# Antibody replacements against a BolA-like protein

The target is a BolA-like protein from Protostomia: MGVVSEESVRKCLNEALKPSHLEITDFSDGCGNKYNILVVSEKFDGLSTLESHRLVQKALGDKFDHIHALSINTYTLEKWKNKSK

The starting antibody Fv, numbered sequentially along each chain: VH: DVQLQESGPSLVKPSQTLSLTCSVTGDSFSTGYWSWIRKFPGNRLEYMGFVNYSGSANYNPSLKSRISITRDTSKNQYYLDLNSVTTEDTATYYCANYRGSYWGQGTLVTVSA VL: DIVLTQSPATLSVTPGNSVSLSCRASQSVQFDLHWYQQKSHESPRLLIKYIDMLESGIPSRFSGSGSGTDFTLSINSVETEDFGMYFCQQSYQDPNTFGGGTKLEIK

The two are predicted to dock like this:
């Protein structure tokens, strides 16, 4: 039984990071314990990769402790624009 | 290494426009967000606004009818224009990147007849 | 506008002692709360970003904590170069706002 739903993860990330783009992939076969997160936010500007991942963890709060496997990819708006081209 | 420097007049008469320039070196100016902040006598800081990499600006609503922040990417400069100044606009003016990791040294602008 | 209230307004301390400075927001700023130091005749200097993330080059005696509306800057074993003004800033909601500051002075 999954404790952390994709909907709850999406809500947390939207509120805290105000992303311009957010992709959440559920690999947990519906149990809610394995996620891949791709998030584009201006809040990552000027941050190292480690610092950016730390912000994502802050946004998840207590939910982070209940996710079994988590992969995080963070982009600034500028970095995301350049990747799309 | 990023450096910012304010330039402009130190004395402006009431009702005139205060115009300041910030010169940015050592960074990719065209991709950043660039702010103006002022410090009043008595140590109160006010965030005036910023201009982003696309040239769009965001202003403190308390100043919206009087303020303009613009940029010139060919010169790596951005500008503050504050219209219709009064003595209450006397402050030290700082340019800074939006994140606040780099600041200019500040320039005192006195509004006096 | 989100109002940030800093207390105390002035804090007198003997070097070597530890202090805590308070910043309270009129509404939640999530984790978008930052701390600056401003010494006499200098520009503001970013100390702590996003509640508790130490800016590069800032001594580890500075730390931040808190959440939502209640935030603390701690200085462990204050040094003589630490005296000056300290401001909190929120960047959660436009316009960005600053607290009124705490003056840290020698006792």
């Amino acid at each position: 039984m999954g404790v952390v739903s994709e909907e709850s993860v999406r809500k947390c990330l939207n509120e805290a990071l105000k992303p311009s783009h957010l992709e959440i992939t559920d690999f947990s076969d519906g149990c809610g314990n394995k996620y891949n997160i791709l998030v584009v936010s201006e809040k990552f500007d000027g941050l190292s990769t480690l610092e950016s991942h730390r912000l994502v963890q802050k946004a998840l709060g207590d939910k982070f402790d209940h996710i079994h496997a988590l992969s995080i990819n963070t982009y600034t708006l500028e970095k995301w624009k350049n990747k799309s081209k | 290494d990023v450096q910012l420097q304010e330039s402009g007049p130190s004395l402006v008469k009431p009702s005139q426009t205060l115009s300041l320039t910030c010169s940015v070196t050592g960074d990719s100016f065209s991709t950043g967000y660039w702010s103006w902040i002022r410090k009043f006598p008595g140590n109160r800081l006010e965030y005036m606004g910023f201009v982003n990499y696309s040239g769009s600006a965001n202003y403190n609503p308390s100043l919206k009818s009087r303020i303009s922040i613009t940029r010139d990417t060919s010169k790596n400069q951005y500008y503050l224009d504050l219209n219709s100044v009064t003595t209450e606009d006397t402050a030290t003016y700082y340019c800074a990147n939006y994140r606040g990791s780099y600041w200019g040294q500040g320039t005192l602008v006195t509004v006096s007849a | 506008d989100i109002v940030l209230t800093q207390s105390p307004a002035t804090l007198s301390v003997t070097p070597g002692n530890s202090v805590s400075l308070s910043c309270r927001a009129s509404q939640s700023v999530q984790f978008d709360l930052h701390w600056y130091q401003q010494k006499s005749h200098e520009s503001p200097r970013l100390l702590i970003k996003y509640i508790d993330m130490l800016e590069s080059g800032i001594p580890s005696r500075f730390s931040g904590s808190g959440s939502g509306t209640d935030f603390t800057l701690s200085i462990n074993s204050v040094e003589t170069e630490d005296f000056g003004m300290y401001f909190c800033q929120q960047s959660y909601q436009d316009p960005n706002t600053f607290g009124g500051g705490t003056k840290l002075e020698i006792k």

Every structure and effect described here is predicted, and none comes from a binding measurement.

## Heavy-chain T31L with light-chain D32N, I51V and Y92L

Each candidate is compared with the reference, the best design so far, initially the starting antibody. Heavy-chain T31 rests against target E78. Light-chain D32 forms a salt bridge with target K43, Y92 holds target K18 through packing and a backbone hydrogen bond, and I51 has no steady contact.

Predicted binding is weaker, and no reliable pose emerges. Removing the charge opposite K43 is one possible cause.

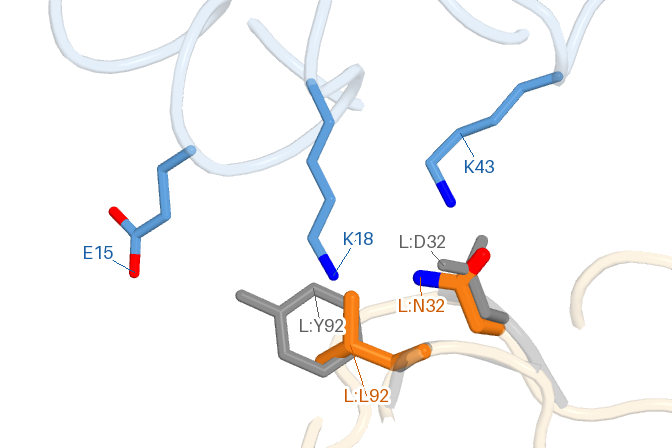
Light-chain Y92L and D32N, overlaid on the reference pose near target E15, K18 and K43, with old side chains gray, new ones orange and target residues blue. Here and below, any dashes link polar atoms that lie close in one sampled model; the description keeps to bonds found in a majority of the models.

## Light-chain F31Y and K49H

F31, in CDR-L1, sits on a mostly nonpolar target patch of A16, L17, L55, K58 and A59. Framework K49 touches target L47 and pairs with E51.

The predicted loss is large, and the antibody cannot be placed confidently. Tyrosine may bring an unwelcome hydroxyl to the patch, while histidine is shorter than lysine and mostly uncharged.

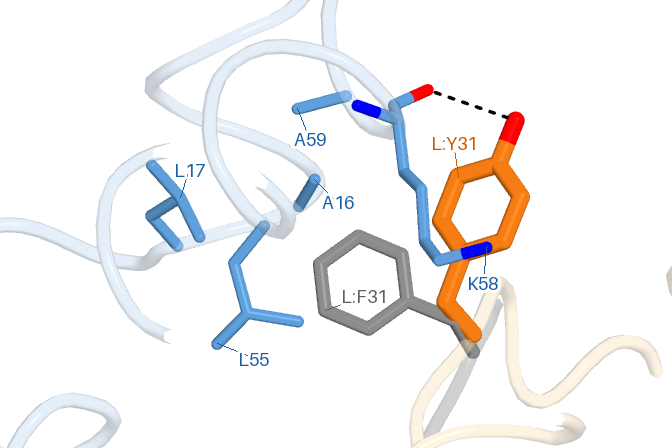
Light-chain F31Y beside target A16, L17, L55, K58 and A59.

## Heavy-chain T31H and light-chain M53R

Heavy-chain T31 touches target E78, and light-chain M53, in CDR-L2, lies against target E51 and K58.

This pair is expected to hurt badly, and the pose is uncertain. Arginine could pair with target E51, but nearby R54 and K58 might repel it.

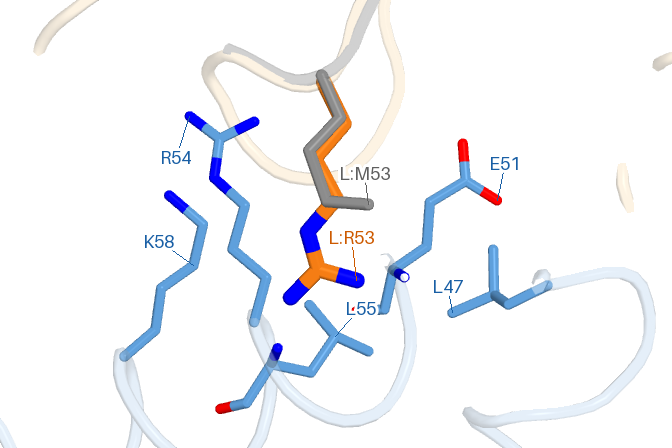
Light-chain M53R, overlaid on the reference pose near target E51, R54 and K58.

## Light-chain F31Y, D32T, Y50L and D52N

F31 covers the nonpolar patch and D32 pairs with target K43. In CDR-L2, Y50 hydrogen-bonds to the target K43 backbone and leans on L47 and L55, while D52 forms salt bridges with target R54 and K58.

The modelled interface deteriorates sharply, leaving no dependable pose. Neutralizing both aspartates probably costs their salt bridges, though the aromatic replacements may contribute.

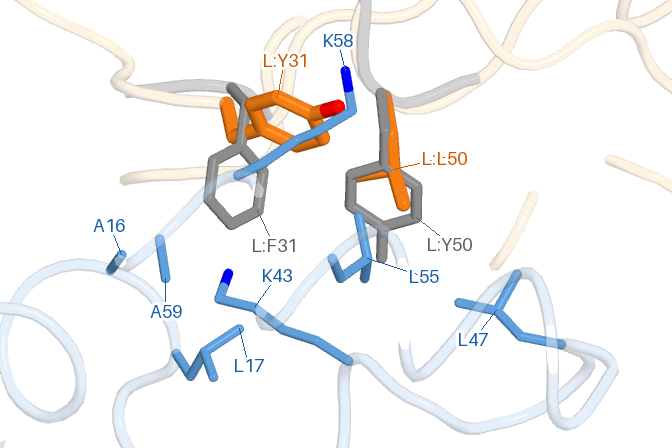
Light-chain F31Y and Y50L, overlaid on the reference pose near target A16, K43, L47 and L55.

## Heavy-chain Y53V and light-chain D52T

Heavy-chain Y53, in CDR-H2, only grazes target L77, E78 and K81. Light-chain D52 pairs with target R54 and K58.

Predicted binding is much weaker, with no trustworthy placement. Since the tyrosine makes so little contact, the missing negative charge is the likelier cause.

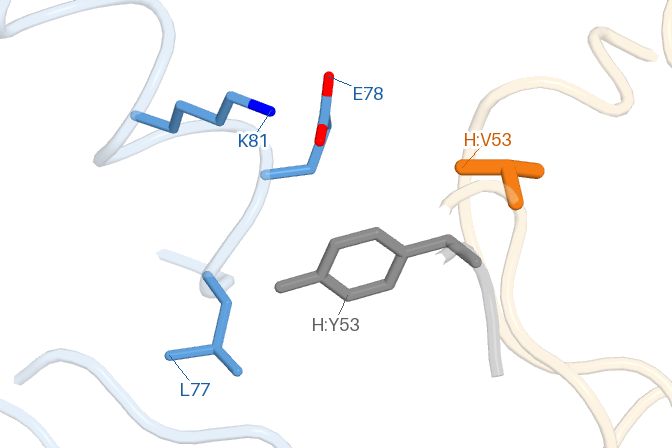
Heavy-chain Y53V near target L77, E78 and K81.

## Light-chain Q30G, F31I, D32N and Y92L

Q30 hydrogen-bonds to target E15, F31 covers the nonpolar patch, D32 pairs with target K43, and CDR-L3's Y92 holds target K18.

A large predicted loss follows, without a settled pose. Changing a whole run of CDR-L1 may remove too much support, but no single replacement can be blamed.

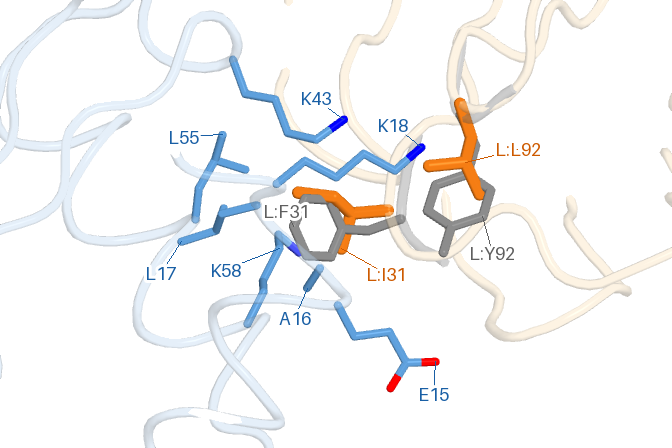
Light-chain F31I and Y92L, overlaid on the reference pose near target A16, K18, L55 and K58.

## Heavy-chain R99L and light-chain D52S

Heavy-chain R99, in CDR-H3, hydrogen-bonds to the backbone of target loop residue D45. Light-chain D52 bridges target R54 and K58.

These replacements are expected to hurt severely, and the pose is unresolved. Leucine's side chain cannot hydrogen-bond, and serine probably cannot substitute for aspartate's charge.

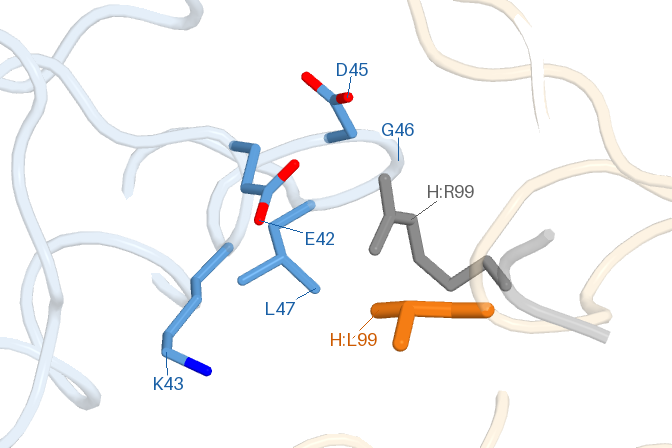
Heavy-chain R99L near target E42, K43 and D45.

## Heavy-chain T31A and light-chain Y92W

Heavy-chain T31 contacts target E78, and light-chain Y92 contacts target K18.

Predicted binding is about the same, so the reference stays. Alanine still touches E78. Tryptophan keeps the K18 contacts and reaches target A16, while light-chain F31 loses target L17. These small shifts may cancel.

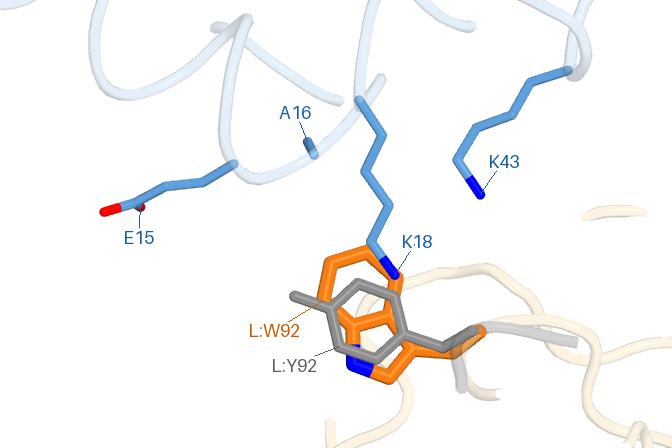
Light-chain Y92W near target A16 and K18.

## Heavy-chain Y33Q and R99T

Y33, in CDR-H1, packs against and hydrogen-bonds to target E42. R99 bonds to the target D45 backbone.

The modelled interface improves, and this candidate becomes the reference. Q33 keeps a hydrogen bond to E42, and T99 rests against D45. Heavy-chain T31 gains a hydrogen bond to target E78, and heavy-chain Y53 now touches E42 and bonds to D45, although light-chain Y92 stops packing on target K18. Smaller side chains may let the heavy chain settle closer.

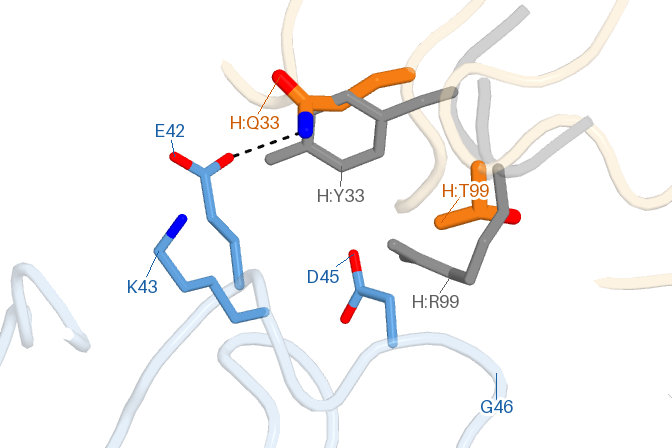
Heavy-chain R99T and Y33Q near target E42 and D45.

## Light-chain F31W and Y92W

F31 covers the nonpolar patch, and Y92 retains its backbone hydrogen bond to target K18.

Predicted binding is far weaker. W31 keeps target A16, K58 and A59 but loses L17 and L55. W92 touches target A16, K18 and K43 without the hydrogen bond. Because Y92W was tolerated in another combination, suspicion falls on W31 or on crowding between the tryptophans.

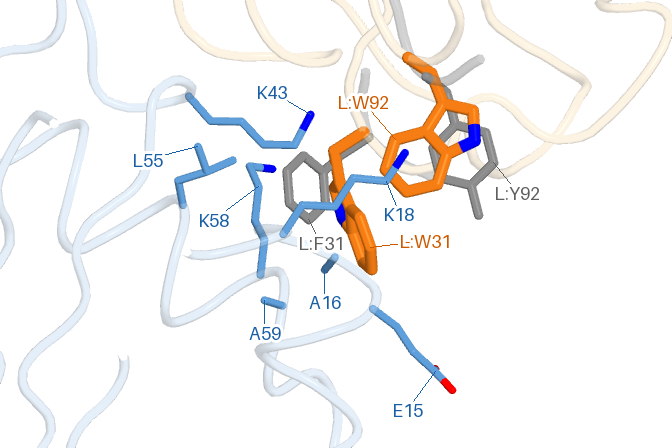
Light-chain F31W and Y92W near target A16, K18, L55 and K58.

## Heavy-chain T99N and light-chain Y50A

Heavy-chain T99 touches target D45. Light-chain Y50 bonds to the target K43 backbone and packs against L47 and L55.

The result is a large predicted loss. Light-chain A50 touches only target K58, and light-chain E55 comes close to like-charged target E51. Heavy-chain N99 and Q33 bond to D45, but heavy-chain contacts with target E42 and the E78 hydrogen bond disappear. Removing the ring plausibly lets the whole interface shift.

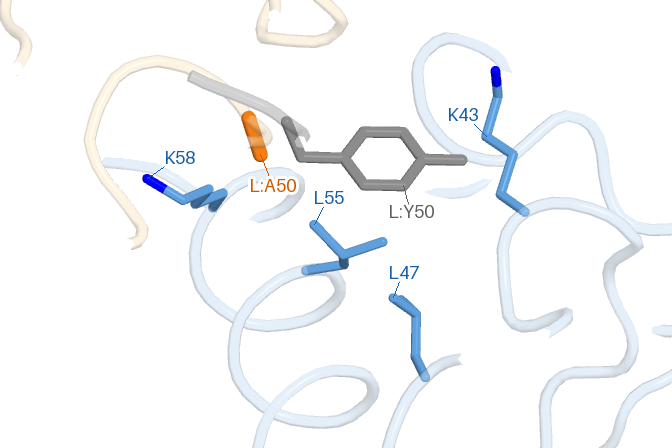
Light-chain Y50A near target K43, L47, L55 and K58.

## Heavy-chain T31Y and light-chain K49Y

Heavy-chain T31 packs against and bonds to target E78. Light-chain K49 touches target L47 and pairs with E51.

The modelled interface deteriorates greatly, and no credible pose remains. Tyrosine cannot replace the lysine's salt bridge, and it may be too bulky beside E78.

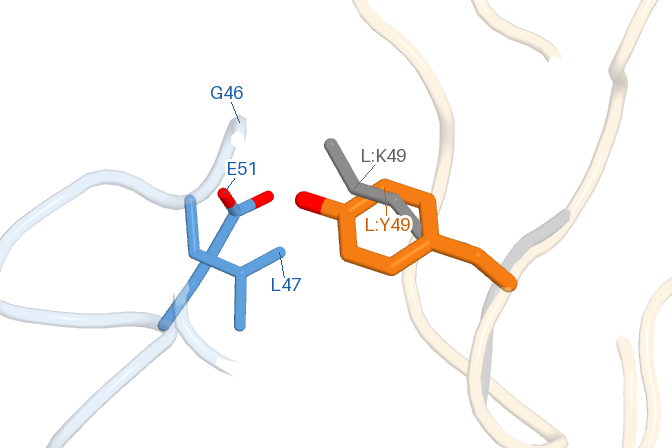
Light-chain K49Y, overlaid on the reference pose near target L47 and E51.

## Heavy-chain G32K and light-chain Q30I

Heavy-chain G32, in CDR-H1, has no steady contact. Light-chain Q30 now lies against target A16.

This pair is expected to help and is carried forward. K32 forms a salt bridge with target E78, I30 packs against target E15 and A16, and light-chain Y92 regains packing with target K18. Complementary charge and added nonpolar contact could both contribute.

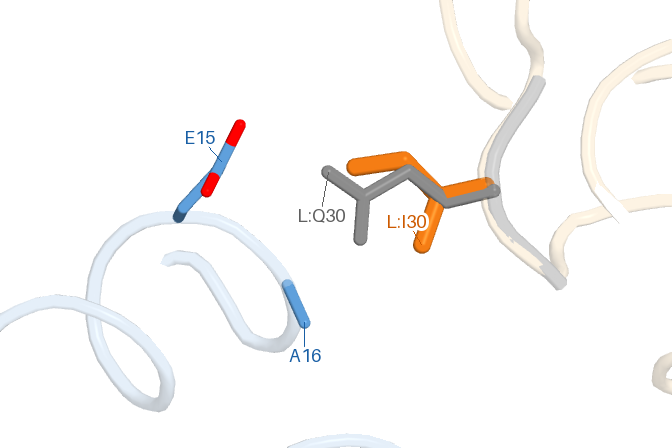
Light-chain Q30I beside target E15 and A16.

## Heavy-chain Y53M and light-chain F31I

Heavy-chain Y53 touches target E42 and L77 and bonds to D45. Light-chain F31 spans the nonpolar patch.

Predicted binding is weaker. Heavy-chain M53 keeps only L77, and light-chain I31 keeps target A16, L55 and K58 but loses L17 and A59. Heavy-chain K32 loses its salt bridge, while light-chain M53 trades target K58 for L47. A looser hold on the target's acidic residues may explain the loss.

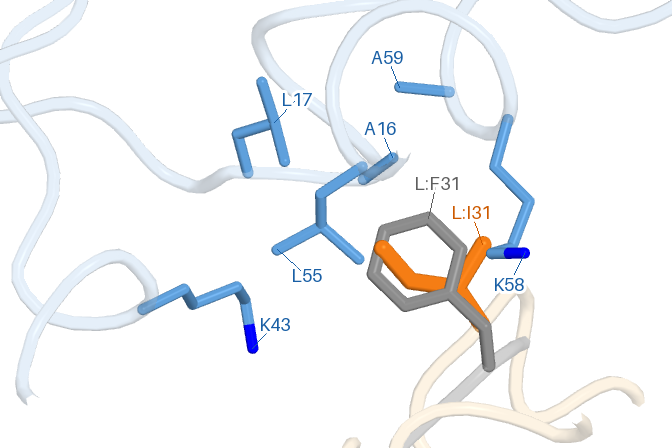
Light-chain F31I near target A16, L17, L55, K58 and A59.

## Heavy-chain S28L and light-chain Y92Q

Heavy-chain S28 just brushes target E78. Light-chain Y92 packs against and bonds to target K18.

Predicted binding is essentially unchanged, and neither replacement is kept. L28 packs against E78, Q92 retains only the backbone hydrogen bond, and light-chain I30 loses target E15. A backbone bond needs no particular side chain, which may explain why glutamine is tolerated.

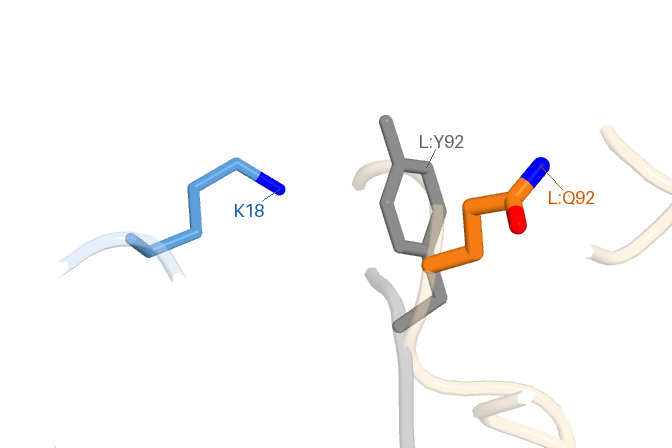
Light-chain Y92Q beside target K18.

## Heavy-chain Y53M and T99H with light-chain F31I and E55D

Heavy-chain Y53 contacts target E42, D45 and L77, and heavy-chain T99 touches D45. Light-chain F31 covers the nonpolar patch, while light-chain E55 has no steady contact.

The combination gives a predicted gain and becomes the reference. H99 hydrogen-bonds to the side chain and backbone of E42 and packs against E42 and D45. Heavy-chain M53 and light-chain I31 make the same contacts as before, and heavy-chain K32 moves from target E78 to D45. Light-chain Y50 loses target L47, and light-chain M53 loses target R54.

Y53M and F31I alone were expected to hurt, so the difference lies with T99H, E55D or both. Histidine is the likelier contributor, since it engages the acidic residues that Y53 releases, while light-chain D55 makes no steady contact.

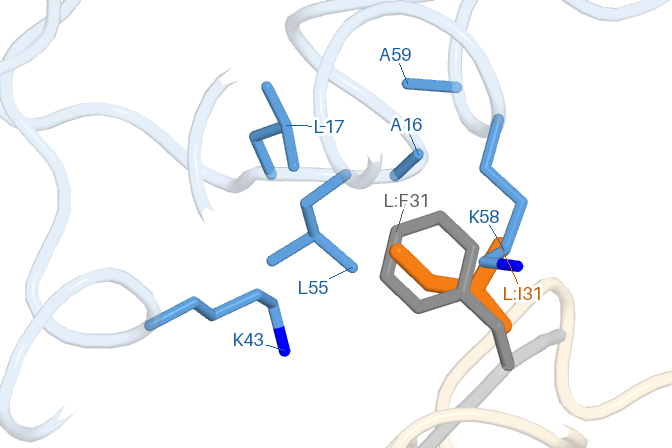
Light-chain F31I near target A16, L55 and K58.

## Light-chain D52G and L54T

D52 pairs with R54 and K58 on a target helix, and light-chain L54 only skims target E51.

Predicted binding is much weaker. G52 makes no steady contact, while T54 remains marginal. The lost salt bridges are the probable cause, consistent with every other candidate lacking this aspartate.

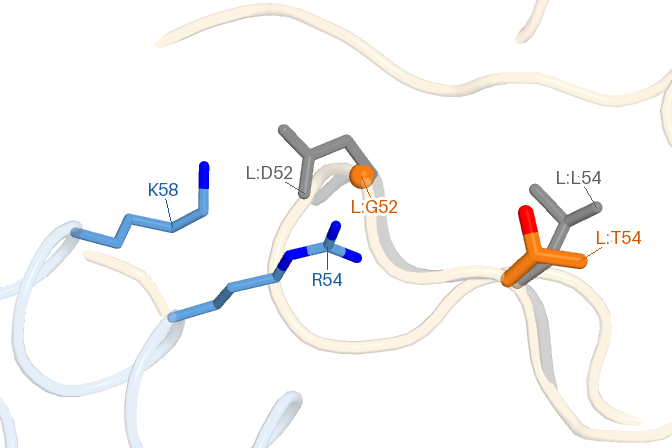
Light-chain D52G and L54T near target R54 and K58.

## The final design and what the target favors

The best design overall carries heavy-chain G32K, Y33Q, Y53M and R99H with light-chain Q30I, F31I and E55D. Its interface is modelled confidently, and its predicted binding is far stronger than the starting antibody's.

Its sequences are: VH: DVQLQESGPSLVKPSQTLSLTCSVTGDSFSTKQWSWIRKFPGNRLEYMGFVNMSGSANYNPSLKSRISITRDTSKNQYYLDLNSVTTEDTATYYCANYHGSYWGQGTLVTVSA VL: DIVLTQSPATLSVTPGNSVSLSCRASQSVIIDLHWYQQKSHESPRLLIKYIDMLDSGIPSRFSGSGSGTDFTLSINSVETEDFGMYFCQQSYQDPNTFGGGTKLEIK

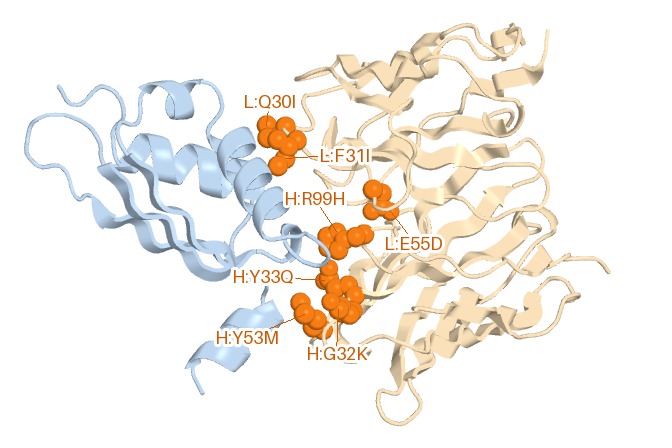
The final complex, with the target pale blue, the antibody pale orange and side chains that differ from the start as orange spheres.

The predictions favor keeping the light-chain charge pairs: D52 with target R54 and K58, D32 with target K43, and K49 with target E51. They also favor light-chain Y50, whose ring covers target L55 while it bonds to the K43 backbone. Nonpolar isoleucines at light-chain 30 and 31 suit the surface around target A16, and phenylalanine also fits at 31. Light-chain 92 is more permissive, apparently while its backbone bond to target K18 survives.

On the heavy chain, the predictions favor hydrogen-bond donors and positive charge facing target E42, D45 and E78, supplied by H99, K32 and a small T31, with M53 against target L77.

They argue against neutralizing the light-chain charge pairs, shrinking light-chain Y50, or placing tyrosine or tryptophan at light-chain 31, arginine at light-chain 53 or bulky residues at heavy-chain 31. Because the replacements were all tested in combination, these single-position preferences remain inferences.